# Mutations at the interface between a minibinder and a DUF3806 protein

A loop tyrosine, bordered by acidic side chains, marked the site addressed on the target, a DUF3806 domain-containing protein from Planctomycetota. A 64-residue minibinder met this surface with two helices and the loop between them. Every structure and every effect on binding described here was computed rather than measured.

Target sequence: MPFNRINGFYVGAFQMPEKPEMTIDERNEELNEALTARLEQLKAVIEDQENQFKAMRLACDAMHAYRSEGMEDDQRNCIGEINWYVGMIKLKGGWRLCYAKDHEHYSWPGESIDWKPLVDCSIEERIDAVPHIGALREAIVKSKESLVPELEKAIEAVAKLTK

Starting binder sequence: MTKKEALKIFRKQRQKKLSKLEKKGLLFLPSVRRKLRKRFAKIYDYIYDNAGDLTEEDINELFK

Folding the sequences together gives this model.
């Protein structure tokens, strides 16, 4: 049965000896090793990108919405959205590259987004989010641009207290 | 219009407003997000309750 093996050779009357095949258990072990290696590599590149964003000197949270899906009731009325975010968010341990899947009900909007460090997310969540983290460079710059005028307003407000 | 139609227009207008504010870098301020979500909730509730009496233009005006 292994007639479409290495090199794609297929001969209805093969004259070559049969190769040993891996058992399912042996294939599983080899795949476990490959997965472990790839997950360590993924963690390393995520942490490297996190450090690169930190080197930009974060002043406030920066985030990017990369996917949105509608939520409907039983009568197919729109009642909310599911939004996927990546972000550089200040958590208790410092600035972290984070992911969030946020369920927003239009009538009962939540107060905050539940951010989780991307390295702590599931494999599926990491695979889904990683293509979108590059957008955070622009988000970081834009967050600073919006912050500057707010700081100017705050400075003016305090200055008025001494006049 | 029907409620379903009206709420689809709501979602379209909401996304349009959010996209504008994202391009200006304003969505990252928590106070901006909180105020906006409250405004959208009021608009949503109004449309939900009054869809039969609304046109698309009426709904678009709520976002101006």
């Amino acid at each position: 049965m292994p007639f479409n093996r290495i090199n794609g050779f297929y001969v209805g009357a093969f004259q070559m000896p049969e190769k040993p095949e891996m058992t399912i258990d042996e294939r599983n072990e080899e795949l476990n090793e490959a997965l472990t290696a790839r997950l360590e590599q993924l963690k390393a590149v995520i942490e490297d990108q996190e450090n690169q964003f930190k080197a930009m000197r974060l002043a406030c949270d920066a985030m990017h919405a990369y996917r949105s899906e509608g939520m409907e009731d039983d009568q197919r009325n729109c009642i909310g959205e599911i939004n996927w975010y990546v972000g550089m968010i200040k958590l208790k341990g410092g600035w972290r590259l984070c992911y969030a899947k946020d369920h927003e009900h239009y009538s009962w909007p939540g107060e905050s987004i539940d951010w989780k460090p991307l390295v702590d997310c599931s494999i599926e969540e990491r695979i889904d989010a990683v293509p979108h983290i590059g957008a955070l460079r622009e988000a970081i710059v834009k967050s600073k641009e919006s912050l500057v005028p707010e700081l100017e307003k705050a400075i003016e407000a305090v200055a008025k207290l001494t006049k | 219009m029907t409620k379903k139609e009206a709420l689809k227009i709501f979602r379209k207008q909401r996304q349009k407003k959010l996209s504008k504010l994202e391009k200006k870098g304003l969505l990252f301020l928590p106070s901006v997000r909180r105020k906006l979500r409250k405004r959208f909730a009021k608009i949503y509730d109004y449309i939900y309750d009054n869809a039969g009496d609304l046109t698309e233009e009426d709904i678009n005006e709520l976002f101006k």

In the starting model, binder residues F10, R14 and Y44 lay against that tyrosine, target Y106. Each step mutated the best design so far.

## The two helices and their connecting loop

Step 1 combined E22->Q with Y44->F and came out ahead in the prediction. Q22 settled against target H64 and A65, which the glutamate had only grazed, and hydrogen-bonded to the A65 backbone. F44 gave up a hydrogen bond to the target C78 backbone but still rested on I79, Y106 and S107, suggesting that the hydroxyl was dispensable. Both mutations were carried forward, their separate effects unresolved.

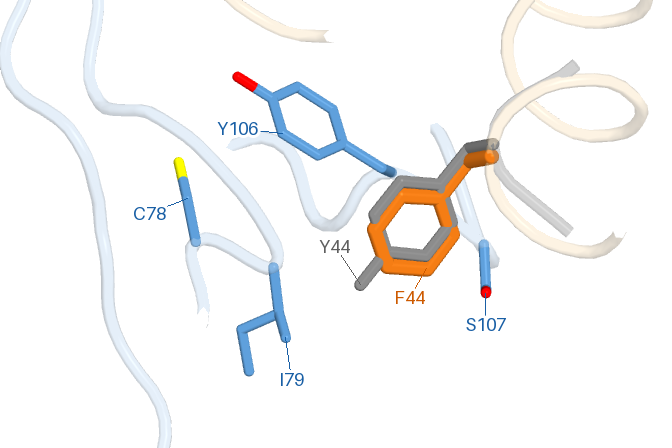
Y44->F beside target C78, I79, Y106 and S107, with the old side chain in gray, the new one in orange and target residues in blue. The close-ups each come from a single predicted structure, whose polar contacts are dashed; the description keeps to bonds found in a majority of the models.

In step 2, K3->Y, F28->S and A41->F left the prediction about level and were not kept. S28 traded the ring's contacts with target C60, S143 and S146 for a hydrogen bond to the D61 backbone and contact with A62 and M63. F41 leaned on target S107 and P109, while Y3 stayed on target N77. Gains and losses may have cancelled.

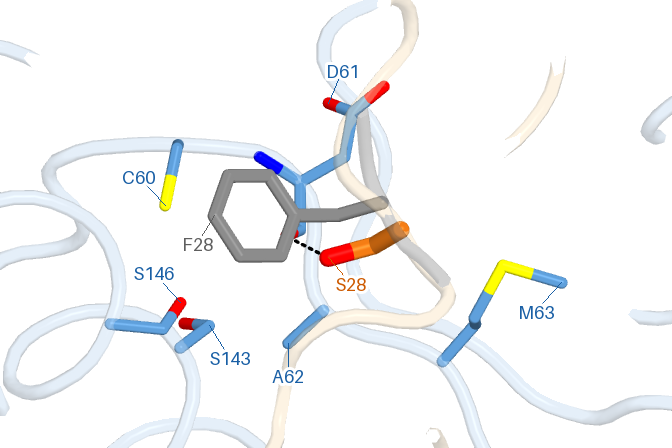
F28->S with target C60, D61, A62, M63, S143 and S146.

P30->R, alone in step 3, was strongly disfavored by the calculation and discarded. The proline had no consistent partner on the target, and the mutant could not be placed reliably, so contacts offered no explanation.

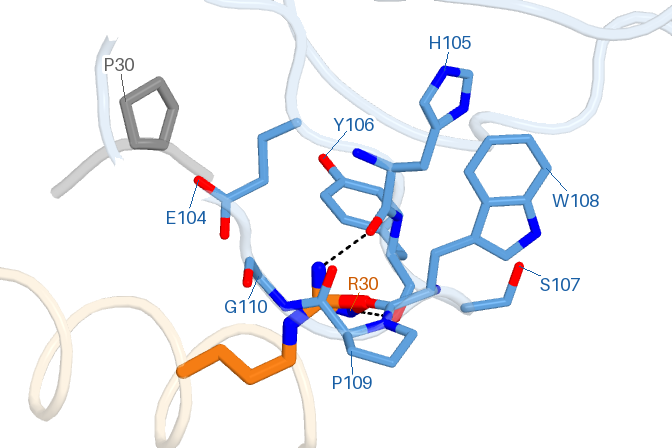
P30->R near target E104 through G110, with the old binder superimposed on the new pose.

With K4->R, R11->V and L26->H in step 4, the modelled interface improved. V11 touched target C78 and Y106 but surrendered the arginine's salt bridge to E81 and hydrogen bonds to S68. R4 lay against target R76, and H26, like the leucine, only brushed target S146. These contacts did not clearly account for the gain. All three mutations were kept.

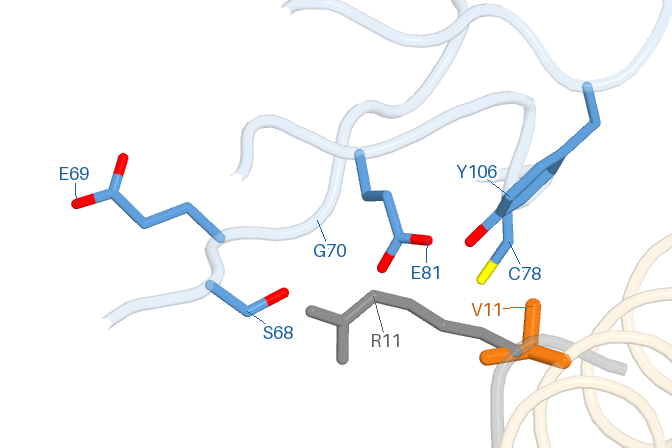
R11->V with target S68, G70, C78, E81 and Y106.

Step 5 introduced K3->Y, Q22->L and F44->W, a set predicted to be severely damaging and therefore dropped. No dependable binding arrangement emerged. Tryptophan may have been too bulky for the phenylalanine's place against target I79, Y106 and S107, but its effect was not isolated.

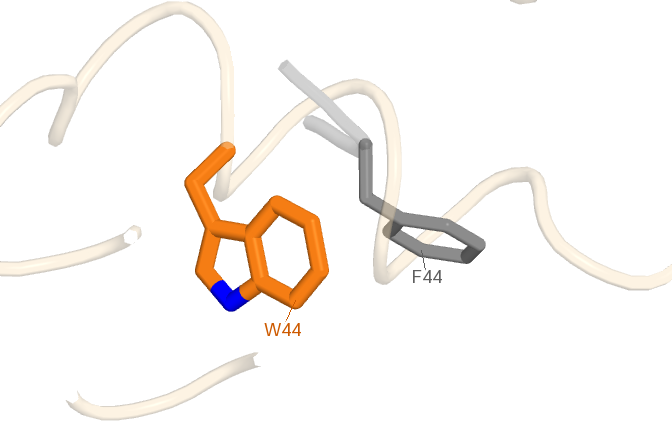
F44->W, with the old binder superimposed on the new pose.

In step 6, L27->P was favored by the calculation and retained. The leucine had made no lasting contact, whereas proline sat against target S146 and L147. Binder Q22 also formed hydrogen bonds to target H64 and A65, although binder F28 left target S143. Proline restricts the backbone and may have held the loop in a shape suited to the target helix.

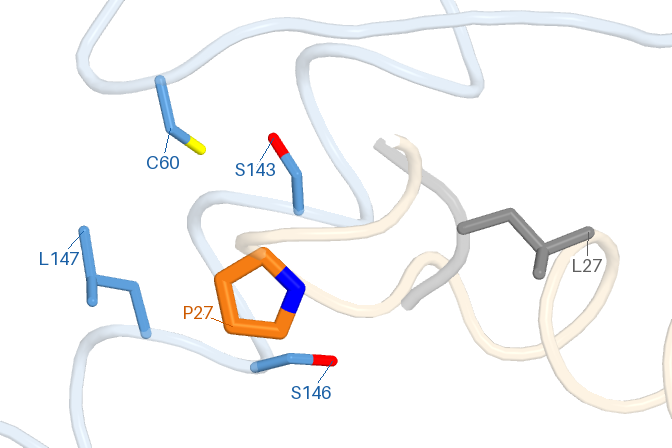
L27->P with target C60, S143, S146 and L147, the old binder superimposed on the new pose.

## The acidic residues and the surface around target M63

Step 7 brought together V11->R, R14->Y and P30->R, and the modelled interface improved. R11 recovered its salt bridge to target E81 and hydrogen bond to S68. Y14 replaced salt bridges to target E81 and E104 with packing against both and a hydrogen bond to E104, while staying on Y106. Binder Q15 gained hydrogen bonds to target S68, E81 and N83. R30 paired with target D61, and the contrast with step 3 suggested that its effect depended on its surroundings, perhaps the altered loop. All three were carried forward.

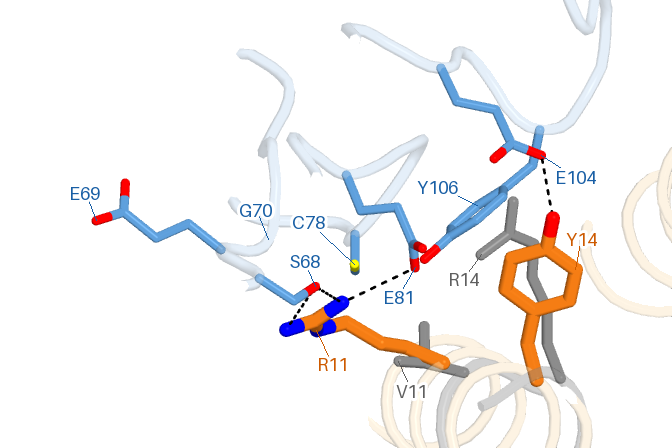
V11->R and R14->Y with target S68, C78, E81, E104 and Y106.

L29->F came out behind in the prediction at step 8 and was rejected. Both side chains rested on target M63, but binder Q22 lost its hydrogen bond to target H64, and binder K23 its backbone bond to target K142. The larger ring probably disturbed its neighbors.

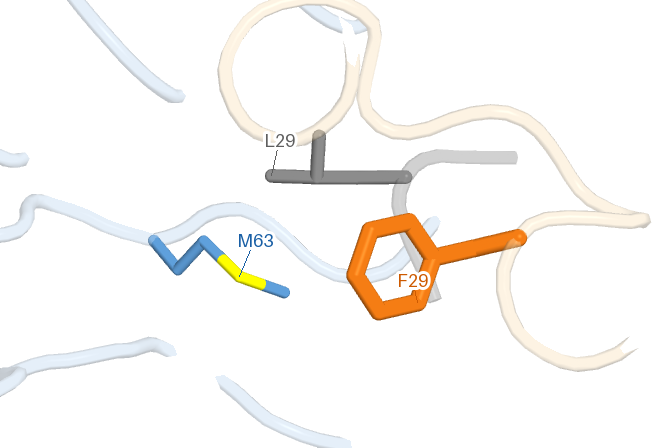
L29->F beside target M63.

The mutations of step 9, F28->S, A41->I and I47->V, were expected to hurt greatly and were set aside. Position 28 lost its hold on target L147, I41 added contact with target S107, and position 47 remained outside the interface. Serine at 28 had been tolerated in step 2, where it found other partners; here it found none, though the other mutations may also have contributed.

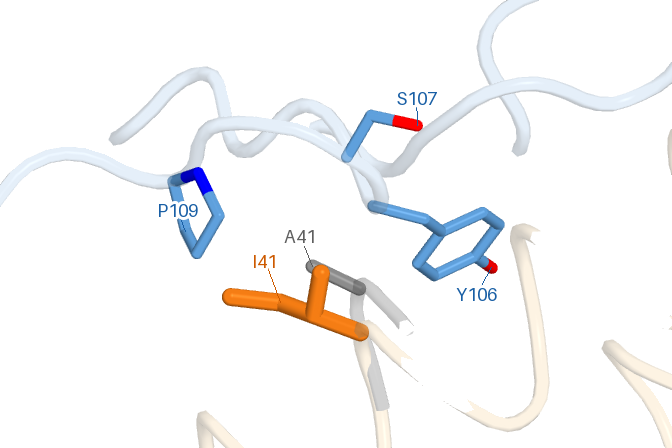
A41->I with target Y106, S107 and P109.

With K3->R, K23->E and L29->F in step 10, the modelled interface deteriorated, and none was kept. The three positions retained their respective target partners, N77, K142 and M63. However, binder F28 left target L147, and binder R33 lost its hydrogen bond to target Y85. Given step 8, F29 was a plausible cause.

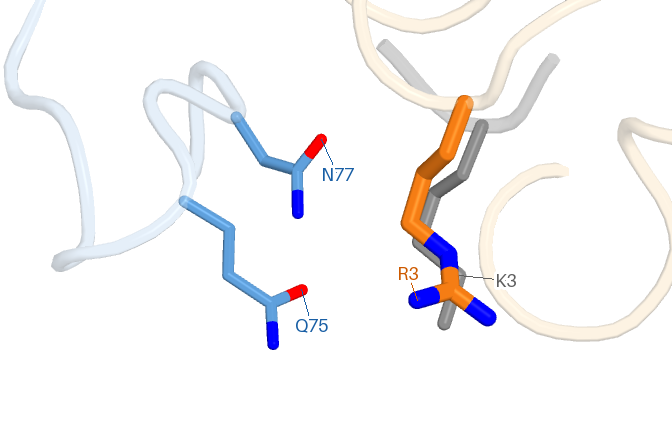
K3->R with target Q75 and N77.

Q15->R, in step 11, was predicted to be tolerated without benefit, so glutamine stayed. Arginine preserved the hydrogen bonds to target S68 and N83 and made a salt bridge in place of the bond to E81. With binder R11 already paired to that glutamate, another positive charge may have added little.

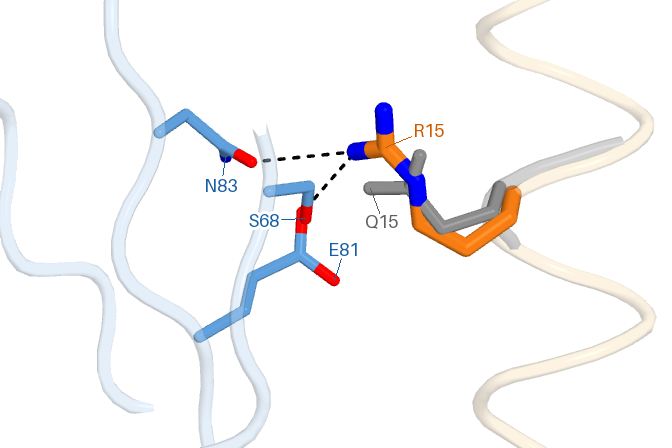
Q15->R with target S68, E81 and N83.

## The binder loop and its flanks

Step 12 combined Q22->Y, F28->W and L29->F, which the calculation disfavored. Y22 abandoned target H64 and A65 for M63 and Y85, W28 moved from target L147 to E150, and F29 stayed on target M63. Binder R33 again lost its bond to target Y85. The new aromatic contacts apparently did not repay those displaced, and the set was dropped.

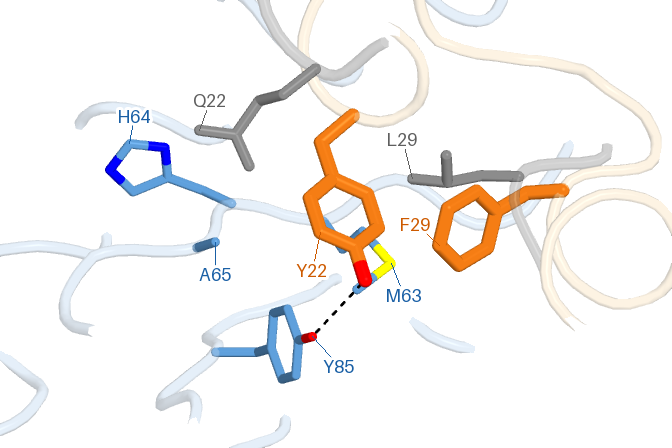
Q22->Y and L29->F with target M63, H64, A65 and Y85.

K3->H, Q22->N and P27->T came out far behind in the prediction at step 13 and were discarded. H3 scarcely reached target N77, and T27 lost the proline's contact with target S146 and L147. N22 made none of glutamine's bonds to target H64 and A65, possibly because it is one carbon shorter. Any of these losses could have mattered.

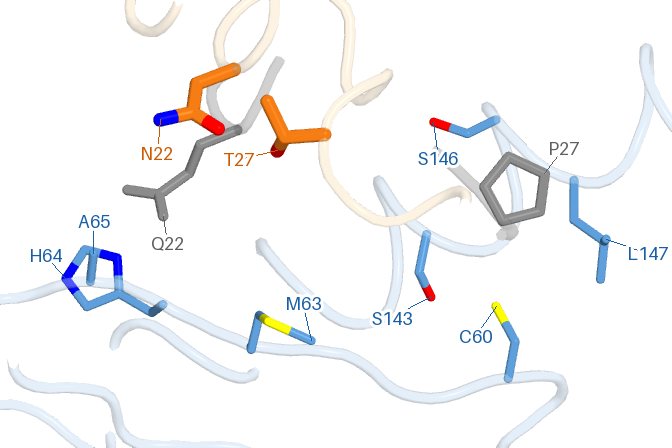
Q22->N and P27->T with target H64, A65, S146 and L147.

## Helix contacts with target D61, E81 and E104

In step 14, R11->T with Y14->H was expected to hurt and was not adopted. H14 hydrogen-bonded to target E81 and E104, but the short T11 reached neither S68 nor E81 on the target. Binder Q15 also lost its bonds to target S68 and N83, suggesting that the wider polar network had weakened.

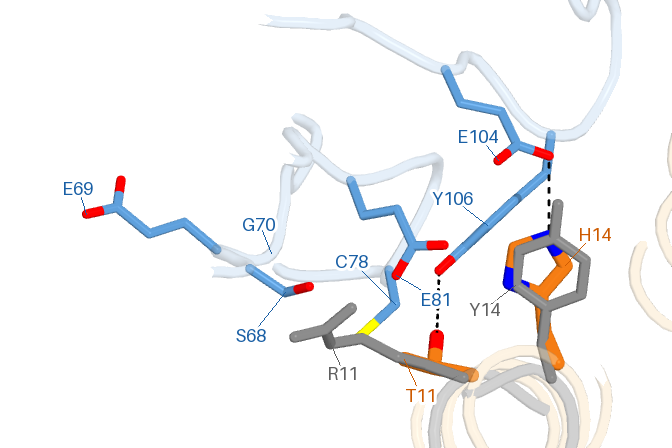
R11->T and Y14->H with target S68, C78, E81, E104 and Y106.

Step 15, comprising L7->T, H26->L and R30->I, was about neutral in the calculation and left the best design so far unchanged. T7 hydrogen-bonded to the target C78 backbone, and position 26 remained peripheral. I30 exchanged the salt bridge for packing against target D61 and W115, so a charge there did not appear essential.

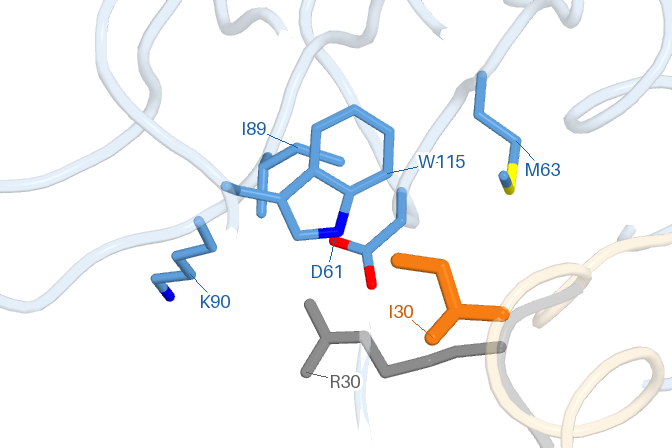
R30->I with target D61, M63, I89, K90 and W115.

Y14->R, P27->L and R37->K, in step 16, were predicted to be highly damaging and were rejected. R14 regained its salt bridges, but L27 lost hold of the target helix, and K37 lacked arginine's bridges to target D102 and E104. The binder also shifted position. Lysine's single amine may span two carboxylates poorly, although undoing the favorable proline probably contributed too.

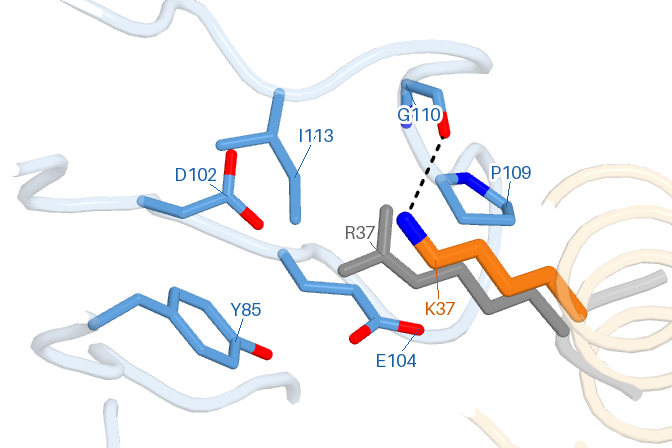
R37->K with target Y85, D102, E104, P109 and G110.

## The whole interface

The best design overall arose in step 7 and came out far ahead of the start, with a confidently predicted interface. It carried K4->R, R14->Y, E22->Q, L26->H, L27->P, P30->R and Y44->F.

Final binder sequence: MTKREALKIFRKQYQKKLSKLQKKGHPFLRSVRRKLRKRFAKIFDYIYDNAGDLTEEDINELFK

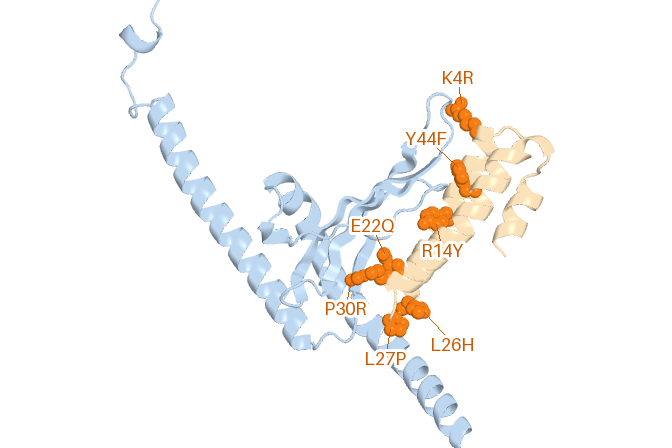
The final complex, with the target in pale blue, the binder in pale orange and side chains that differ from the start as orange spheres.

On the binder's first helix, the predictions favored long polar side chains at 11 and 15 facing target S68 and E81, a tyrosine at 14 against target E104 and Y106, and a glutamine at 22 reaching target H64 and A65. In the loop they favored proline at 27, the only gain isolated by a single mutation, with F28 beside it on target L147. On the second helix, the preferred design placed leucine at 29 on target M63, arginine at 37 between target D102 and E104, and phenylalanine at 44 on target I79 and Y106. With P27 present, position 30 accommodated arginine or isoleucine.

The predictions argued against phenylalanine at 29. Less certainly, because the mutations came in groups, they also disfavored shortening Q22, replacing R37 with lysine, and adding bulk at 22, 28 or 44.